Mutations in a minibinder against a putative restriction endonuclease domain-containing protein

The target was a putative restriction endonuclease domain-containing protein from the Terrabacteria group.

Target sequence: MILQTQNQMTLEEFLNLPPGEGDTTYELVDGKIFPKMSPKFHHSKLTRTFIKIIEEWSQERGEVCPEWSIKLTRQKRDWVPTPDLLYISHGRLPANWDENTACPVPPDLVIEIISPGQTFGQMIAKAKDYLNAGVSRVWVVDSQARSITVFYPDAAPQTYMGDELLVDSIFLGLEFPAETVFQMAKIPKL

Starting binder: NDEEDLRDIREVAEQFAPLAERVAETGDPDITAEINFGDEDGVDFTLAELLSILSFLVRRYLNR

Backbone model:
Amino acid sequence: MILQTQNQMTLEEFLNLPPGEGDTTYELVDGKIFPKMSPKFHHSKLTRTFIKIIEEWSQERGEVCPEWSIKLTRQKRDWVPTPDLLYISHGRLPANWDENTACPVPPDLVIEIISPGQTFGQMIAKAKDYLNAGVSRVWVVDSQARSITVFYPDAAPQTYMGDELLVDSIFLGLEFPAETVFQMAKIPKL
Amino acid sequence: NDEEDLRDIREVAEQFAPLAERVAETGDPDITAEINFGDEDGVDFTLAELLSILSFLVRRYLNR
């Protein structure tokens, strides 16, 4: 579901909005705001699982943050998405950063977990937008397919399922079978 | 679900063959085709990217 205002909203106006009505979080796209749907049970368990995996690997090398908005650009216009999870290294965001606002630079990793009502095609398009904005990797997670698709800025995407081992040259030492994520999250097979 | 999967497969497949022909004619593997997944803006993909996406969409559909 997409709710649009008829008024164009500047980046500054968006960042200074009061808390959303009820539980609704918004994203800014081309001067318009769109609601982000609340996560359901499988989505929440996957988010928690990825936090555990990435925190254990990253230790003090960066930050892993759920539901943190990012100030980006899409087609030369302001874009403020809120990914399910991001990882940002201290090479991109200094460890002493302490401003309570949206993430000021593109992170190293964005993770998007497909929710009911979203299509894989929509997530592919969003992944390309993140990469064009300077994000180094996007993971699109599909609990129905039990898959993780990794999008790269300079290579074709790769899909990991089952016992296939997810590894990446920019995340040295981070490796796990794709299926492990869904088992740790206790998401039943069909 | 099934209808959404088939729609996505169709969208990618419709662009795959024309792009493959253009690659064959030009010899340039980095040319792109625009895919519109029902959004206002299309996204550009190379032939290698389309192949990877199509392969995944088909596997997802067949293993549902």

All structures and binding outcomes described here were predicted by computation, and none was measured.

The first step, F45Y in the binder's second strand, came out behind the starting design in the prediction. Phe45 had rested against target Ile124 and Lys128, whereas tyrosine kept only Ile124, and binder Glu49 lost target Ala156 and Pro157. The added hydroxyl may have fitted poorly there.

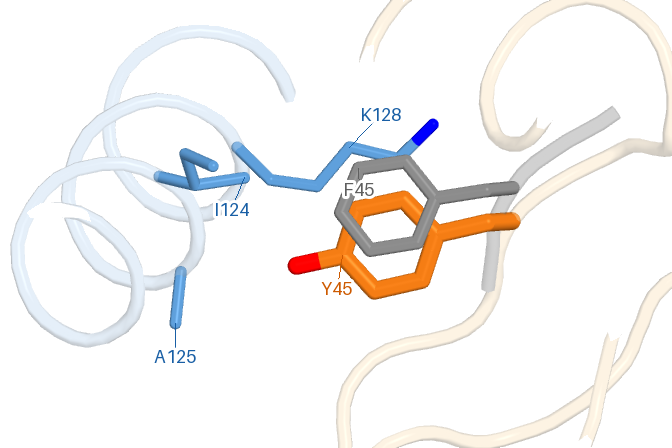
F45Y, with the old side chain gray, the new one orange, and target Ile124, Ala125 and Lys128 blue. Only one of the repeated predictions is pictured each time, with dashes for its possible hydrogen bonds; the discussion ignores those that don't recur across predictions.

E49D, in the second helix, was predicted to be helpful and became the baseline. The shorter acid kept the salt bridge to target Lys128 and the contact with Pro157, but left Ala156. Binder Asp41 and Gly42 now reached target Gln75, and binder Ile53 reached target Phe120, suggesting a closer fit nearby.

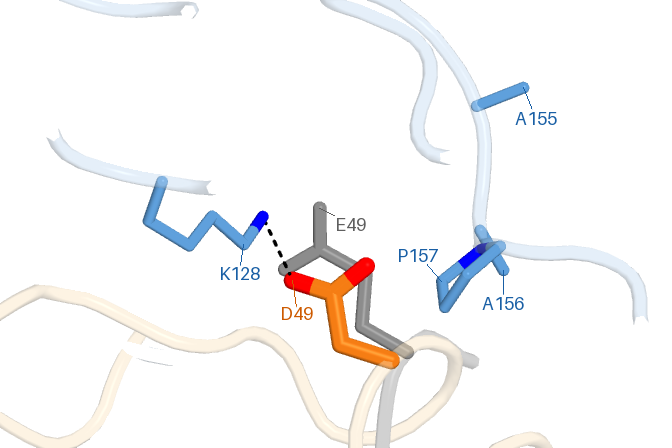
E49D beside target Lys128, Ala156 and Pro157.

F45L came out behind the baseline in the prediction. Leucine only grazed target Ile124 and Lys128, and the backbone hydrogen bond from binder Gly42 to target Gln75 disappeared. Although hydrophobic, leucine probably lacked the ring's reach and flat face.

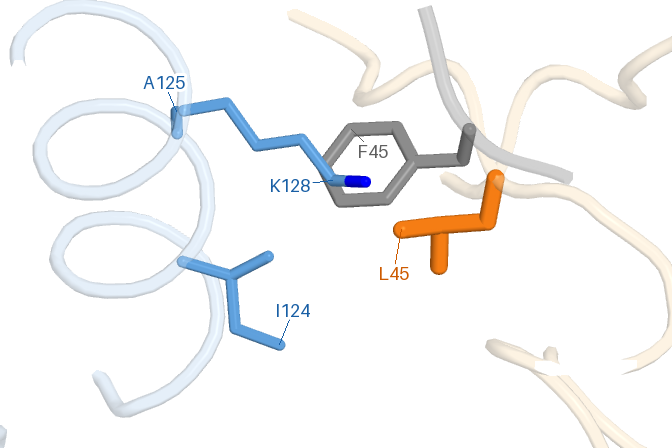
F45L beside target Ile124, Ala125 and Lys128.

The next step paired E4A in the first helix with N63A in the second, and was predicted to be harmful. Neither position held a steady target contact before or after. Binder Ile53 lost target Phe120, but the contacts did not reveal why.

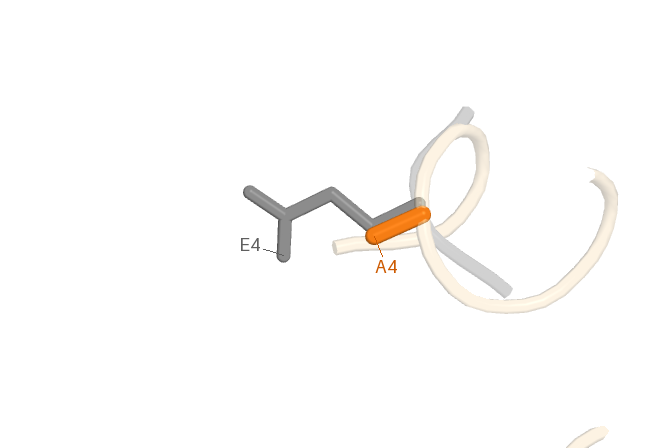
E4A, with no target residue close enough to draw.

D49E with I53E, both in the second helix, fell far behind in the prediction. The binder could no longer be placed reliably. Glutamate had already been tolerated at 49, so the likelier cause was a charge replacing Ile53, which had lain against nonpolar target Phe120, Ile124 and Pro157.

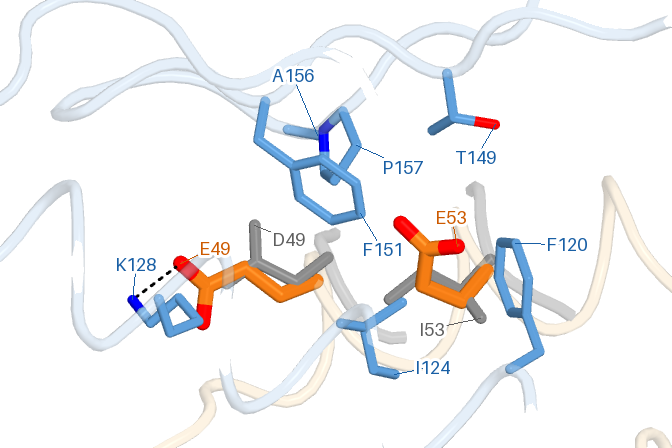
I53E and D49E near target Phe120, Ile124, Lys128 and Pro157.

Combining E4A with D30R in a loop and A33V in the first strand was predicted to be very harmful. None of these positions steadily touched the target in either design. Binder Phe37 nevertheless lost target Ile124, and the contacts with target Gln75 vanished, possibly through an indirect effect on the binder's shape.

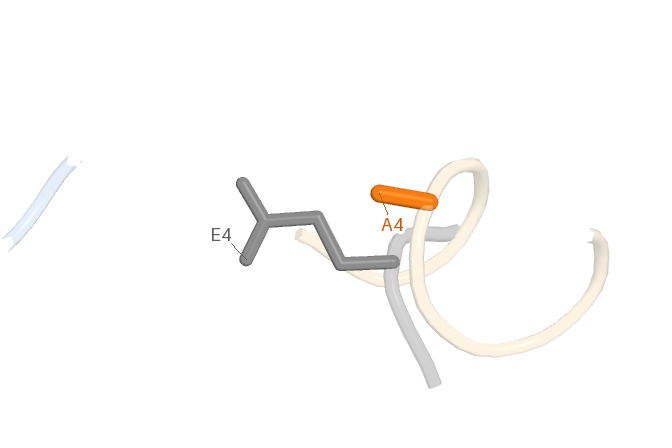
E4A, with no target residue within drawing range.

F56I, in the second helix, came out far behind in the prediction. The ring had spanned target Phe120, Ala145, Ser147, Thr159 and Met161. Isoleucine met Phe120, Thr149 and Pro157 in a shifted pose. Its branching near the backbone may have suited neither the helix nor this surface.

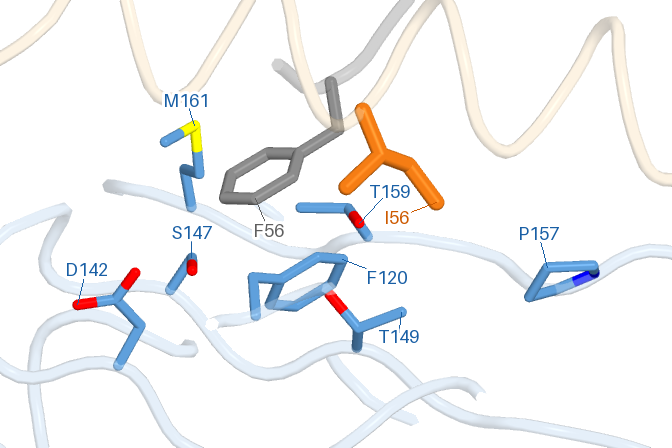
F56I among target Phe120, Ser147, Thr149, Pro157, Thr159 and Met161.

The single mutation D49F was predicted to be very harmful. It removed the carboxylate that paired with target Lys128, and no dependable binding arrangement emerged. Lost charge pairing and added bulk were both plausible causes.

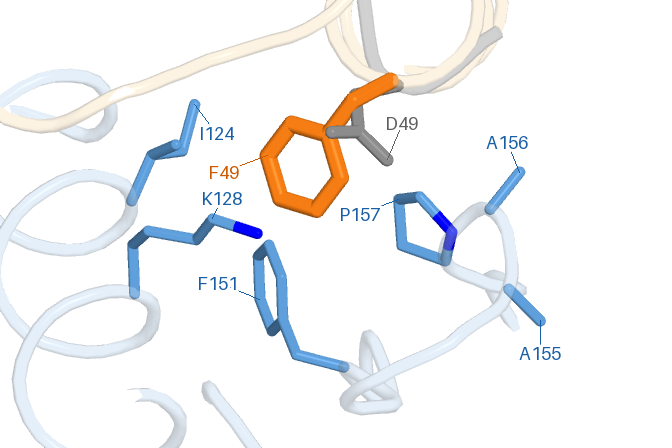
D49F near target Lys128, Phe151 and Pro157.

A step combining D41L in a loop, D44Y in the second strand and L57I in the second helix finished far behind in the prediction. Asp41's salt bridges to target Arg74 and Arg77 gave way to leucine contacts with target Val29 and Phe34 as the binder shifted. Tyr44 met target Gln75, and position 57 traded target Phe120 for Ile124. The lost salt bridges may have mattered, but no mutation was tested alone.

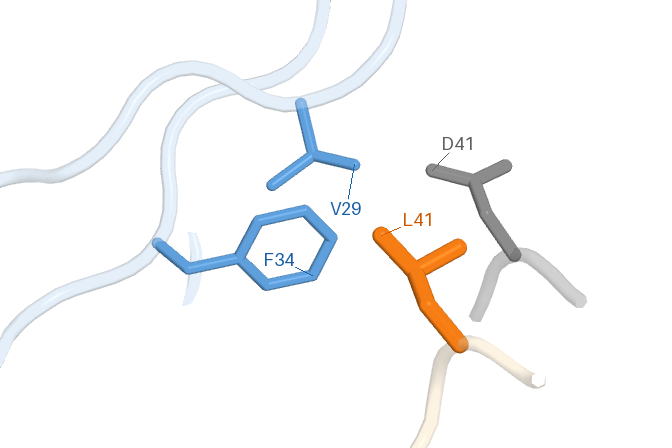
D41L near target Val29 and Phe34, with the old binder laid onto the new pose.

The loop mutation F37N was predicted to be very harmful. Phe37 had covered target Gly121 and Ile124, and with asparagine the binder's placement became uncertain. A small polar amide was probably a poor substitute for a ring lying over the helix surface that glycine leaves exposed.

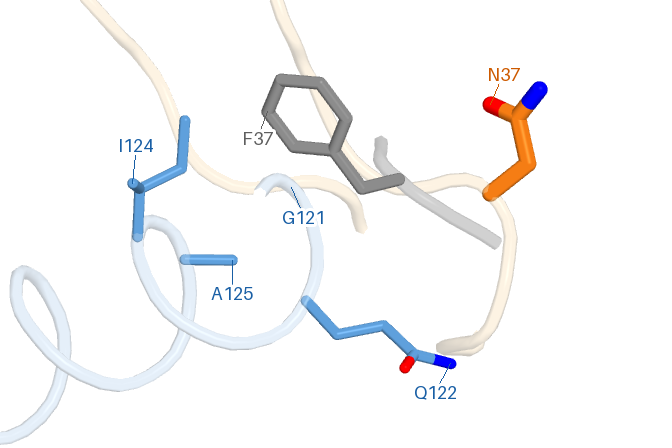
F37N beside target Gly121, Gln122, Ile124 and Ala125.

D49E, S52E and F56A, all in the second helix, together came out ahead of the E49D baseline in the prediction and were carried forward. Glu49 retained the salt bridge to target Lys128 and regained Ala156. Glu52 touched target Pro157 without serine's hydrogen bond to its backbone, and Ala56 kept only target Phe120. The binder repositioned, with its Asp8 hydrogen bonding to the backbone of target Gly121, its Glu4 meeting target Thr119 and its Arg60 reaching target Phe120. Alanine may have made room in a way isoleucine could not, although individual contributions were not separated.

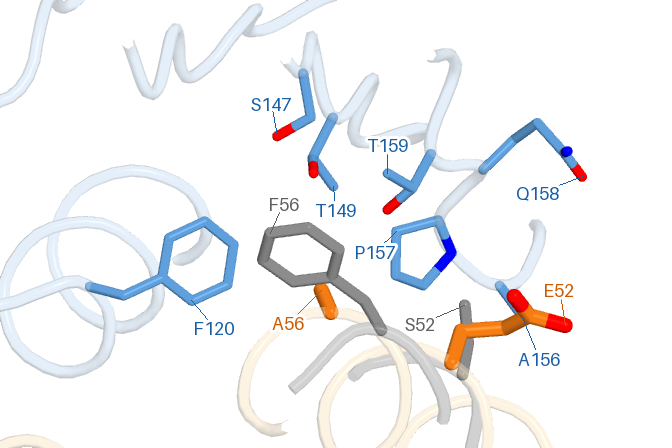
F56A and S52E near target Phe120, Pro157 and Thr159.

Adding N36V in a loop and N63A was predicted to be helpful, and the pair entered the baseline. Position 36 made no steady target contact with either side chain, while Ala63 touched target Ala145 as asparagine had. The contacts did not explain the gain, though alanine generally favors helices.

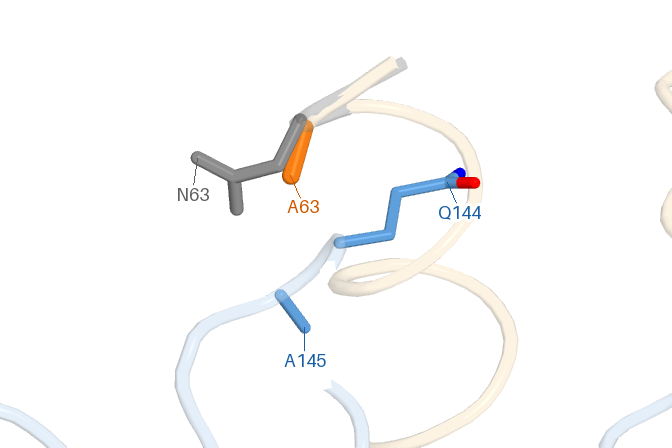
N63A beside target Gln144 and Ala145.

R64Q, at the binder's C-terminus, was predicted to be harmless, but brought no clear gain and was not kept. Glutamine settled against target Gln144, which arginine had only brushed, so that contact apparently counted for little.

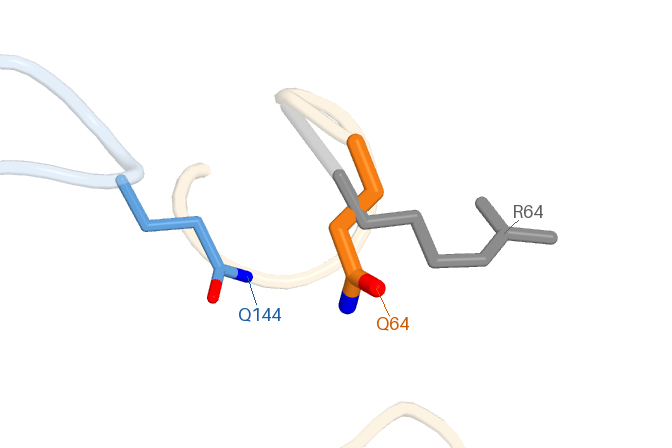
R64Q beside target Gln144.

E49F, E52S and L62N, in the second helix, came out behind in the prediction. Phe49 lay against target Phe151 and Pro157 but could not form the salt bridge to Lys128. Ser52 recovered its hydrogen bond to the backbone of target Pro157, and position 62 stayed off the interface. These gains seemingly did not repay the lost charge pair.

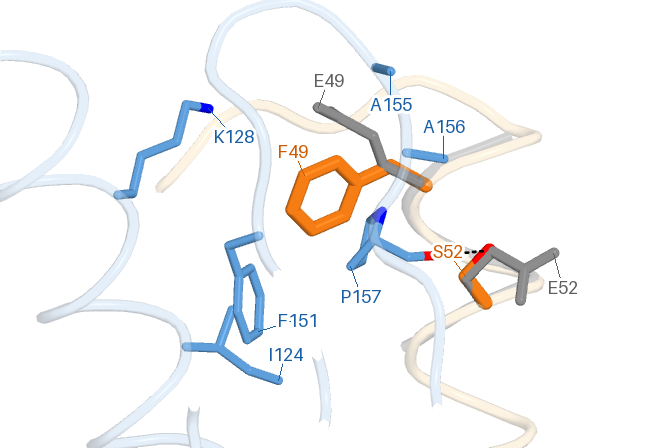
E49F and E52S near target Lys128, Phe151 and Pro157.

Together, F45D, E49W and A63K were predicted to be harmful. Asp45 took over the salt bridge to target Lys128, Trp49 spread across target Ile124, Lys128, Phe151, Ala156 and Pro157, and Lys63 still touched target Ala145. However, binder Phe37 left target Gly121 and Ile124, and binder Asp41 lost its salt bridge to target Arg74. Swapping the aromatic and acidic roles may have displaced that loop.

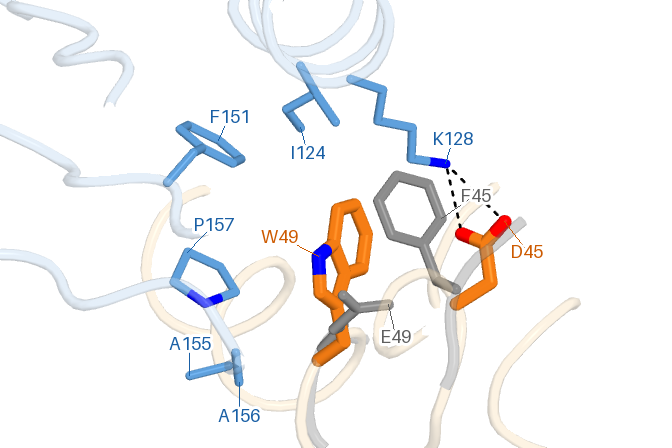
E49W and F45D near target Ile124, Lys128, Phe151 and Pro157.

The best design carried N36V, S52E, F56A and N63A, with position 49 back at glutamate. It came out far ahead of the start in the prediction, with a confidently modelled interface.

Final binder: NDEEDLRDIREVAEQFAPLAERVAETGDPDITAEIVFGDEDGVDFTLAELLEILSALVRRYLAR

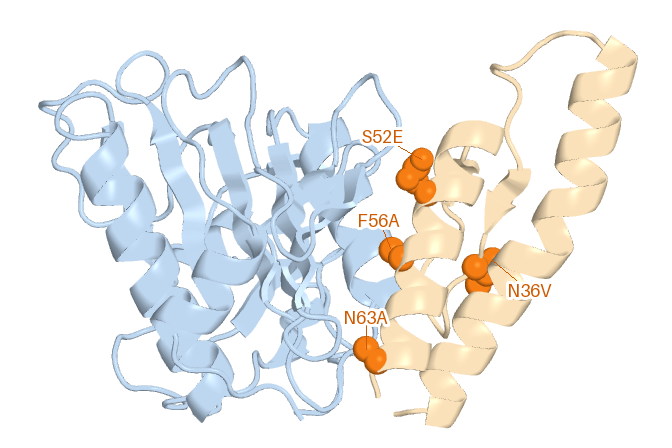
The final complex, with the target pale blue, the binder pale orange and side chains differing from the start as orange spheres.

Overall, the predictions favored a binder with phenylalanines at 37 and 45 and nonpolar Ile53 gathered around target Ile124, and with Ala56 and Leu57 against target Phe120. Charge pairs flanked this patch: binder Asp41 with target Arg74, either acid at binder 49 with target Lys128, and binder Arg60, which was never varied, with target Asp142. Alanine at 56 was tested only alongside Glu49 and Glu52. The predictions argued against asparagine at 37, tyrosine or leucine at 45, phenylalanine at 49 and isoleucine at 56. Less directly, combined mutations argued against a charge at 53, losing the acid at 41, and exchanging the roles of 45 and 49.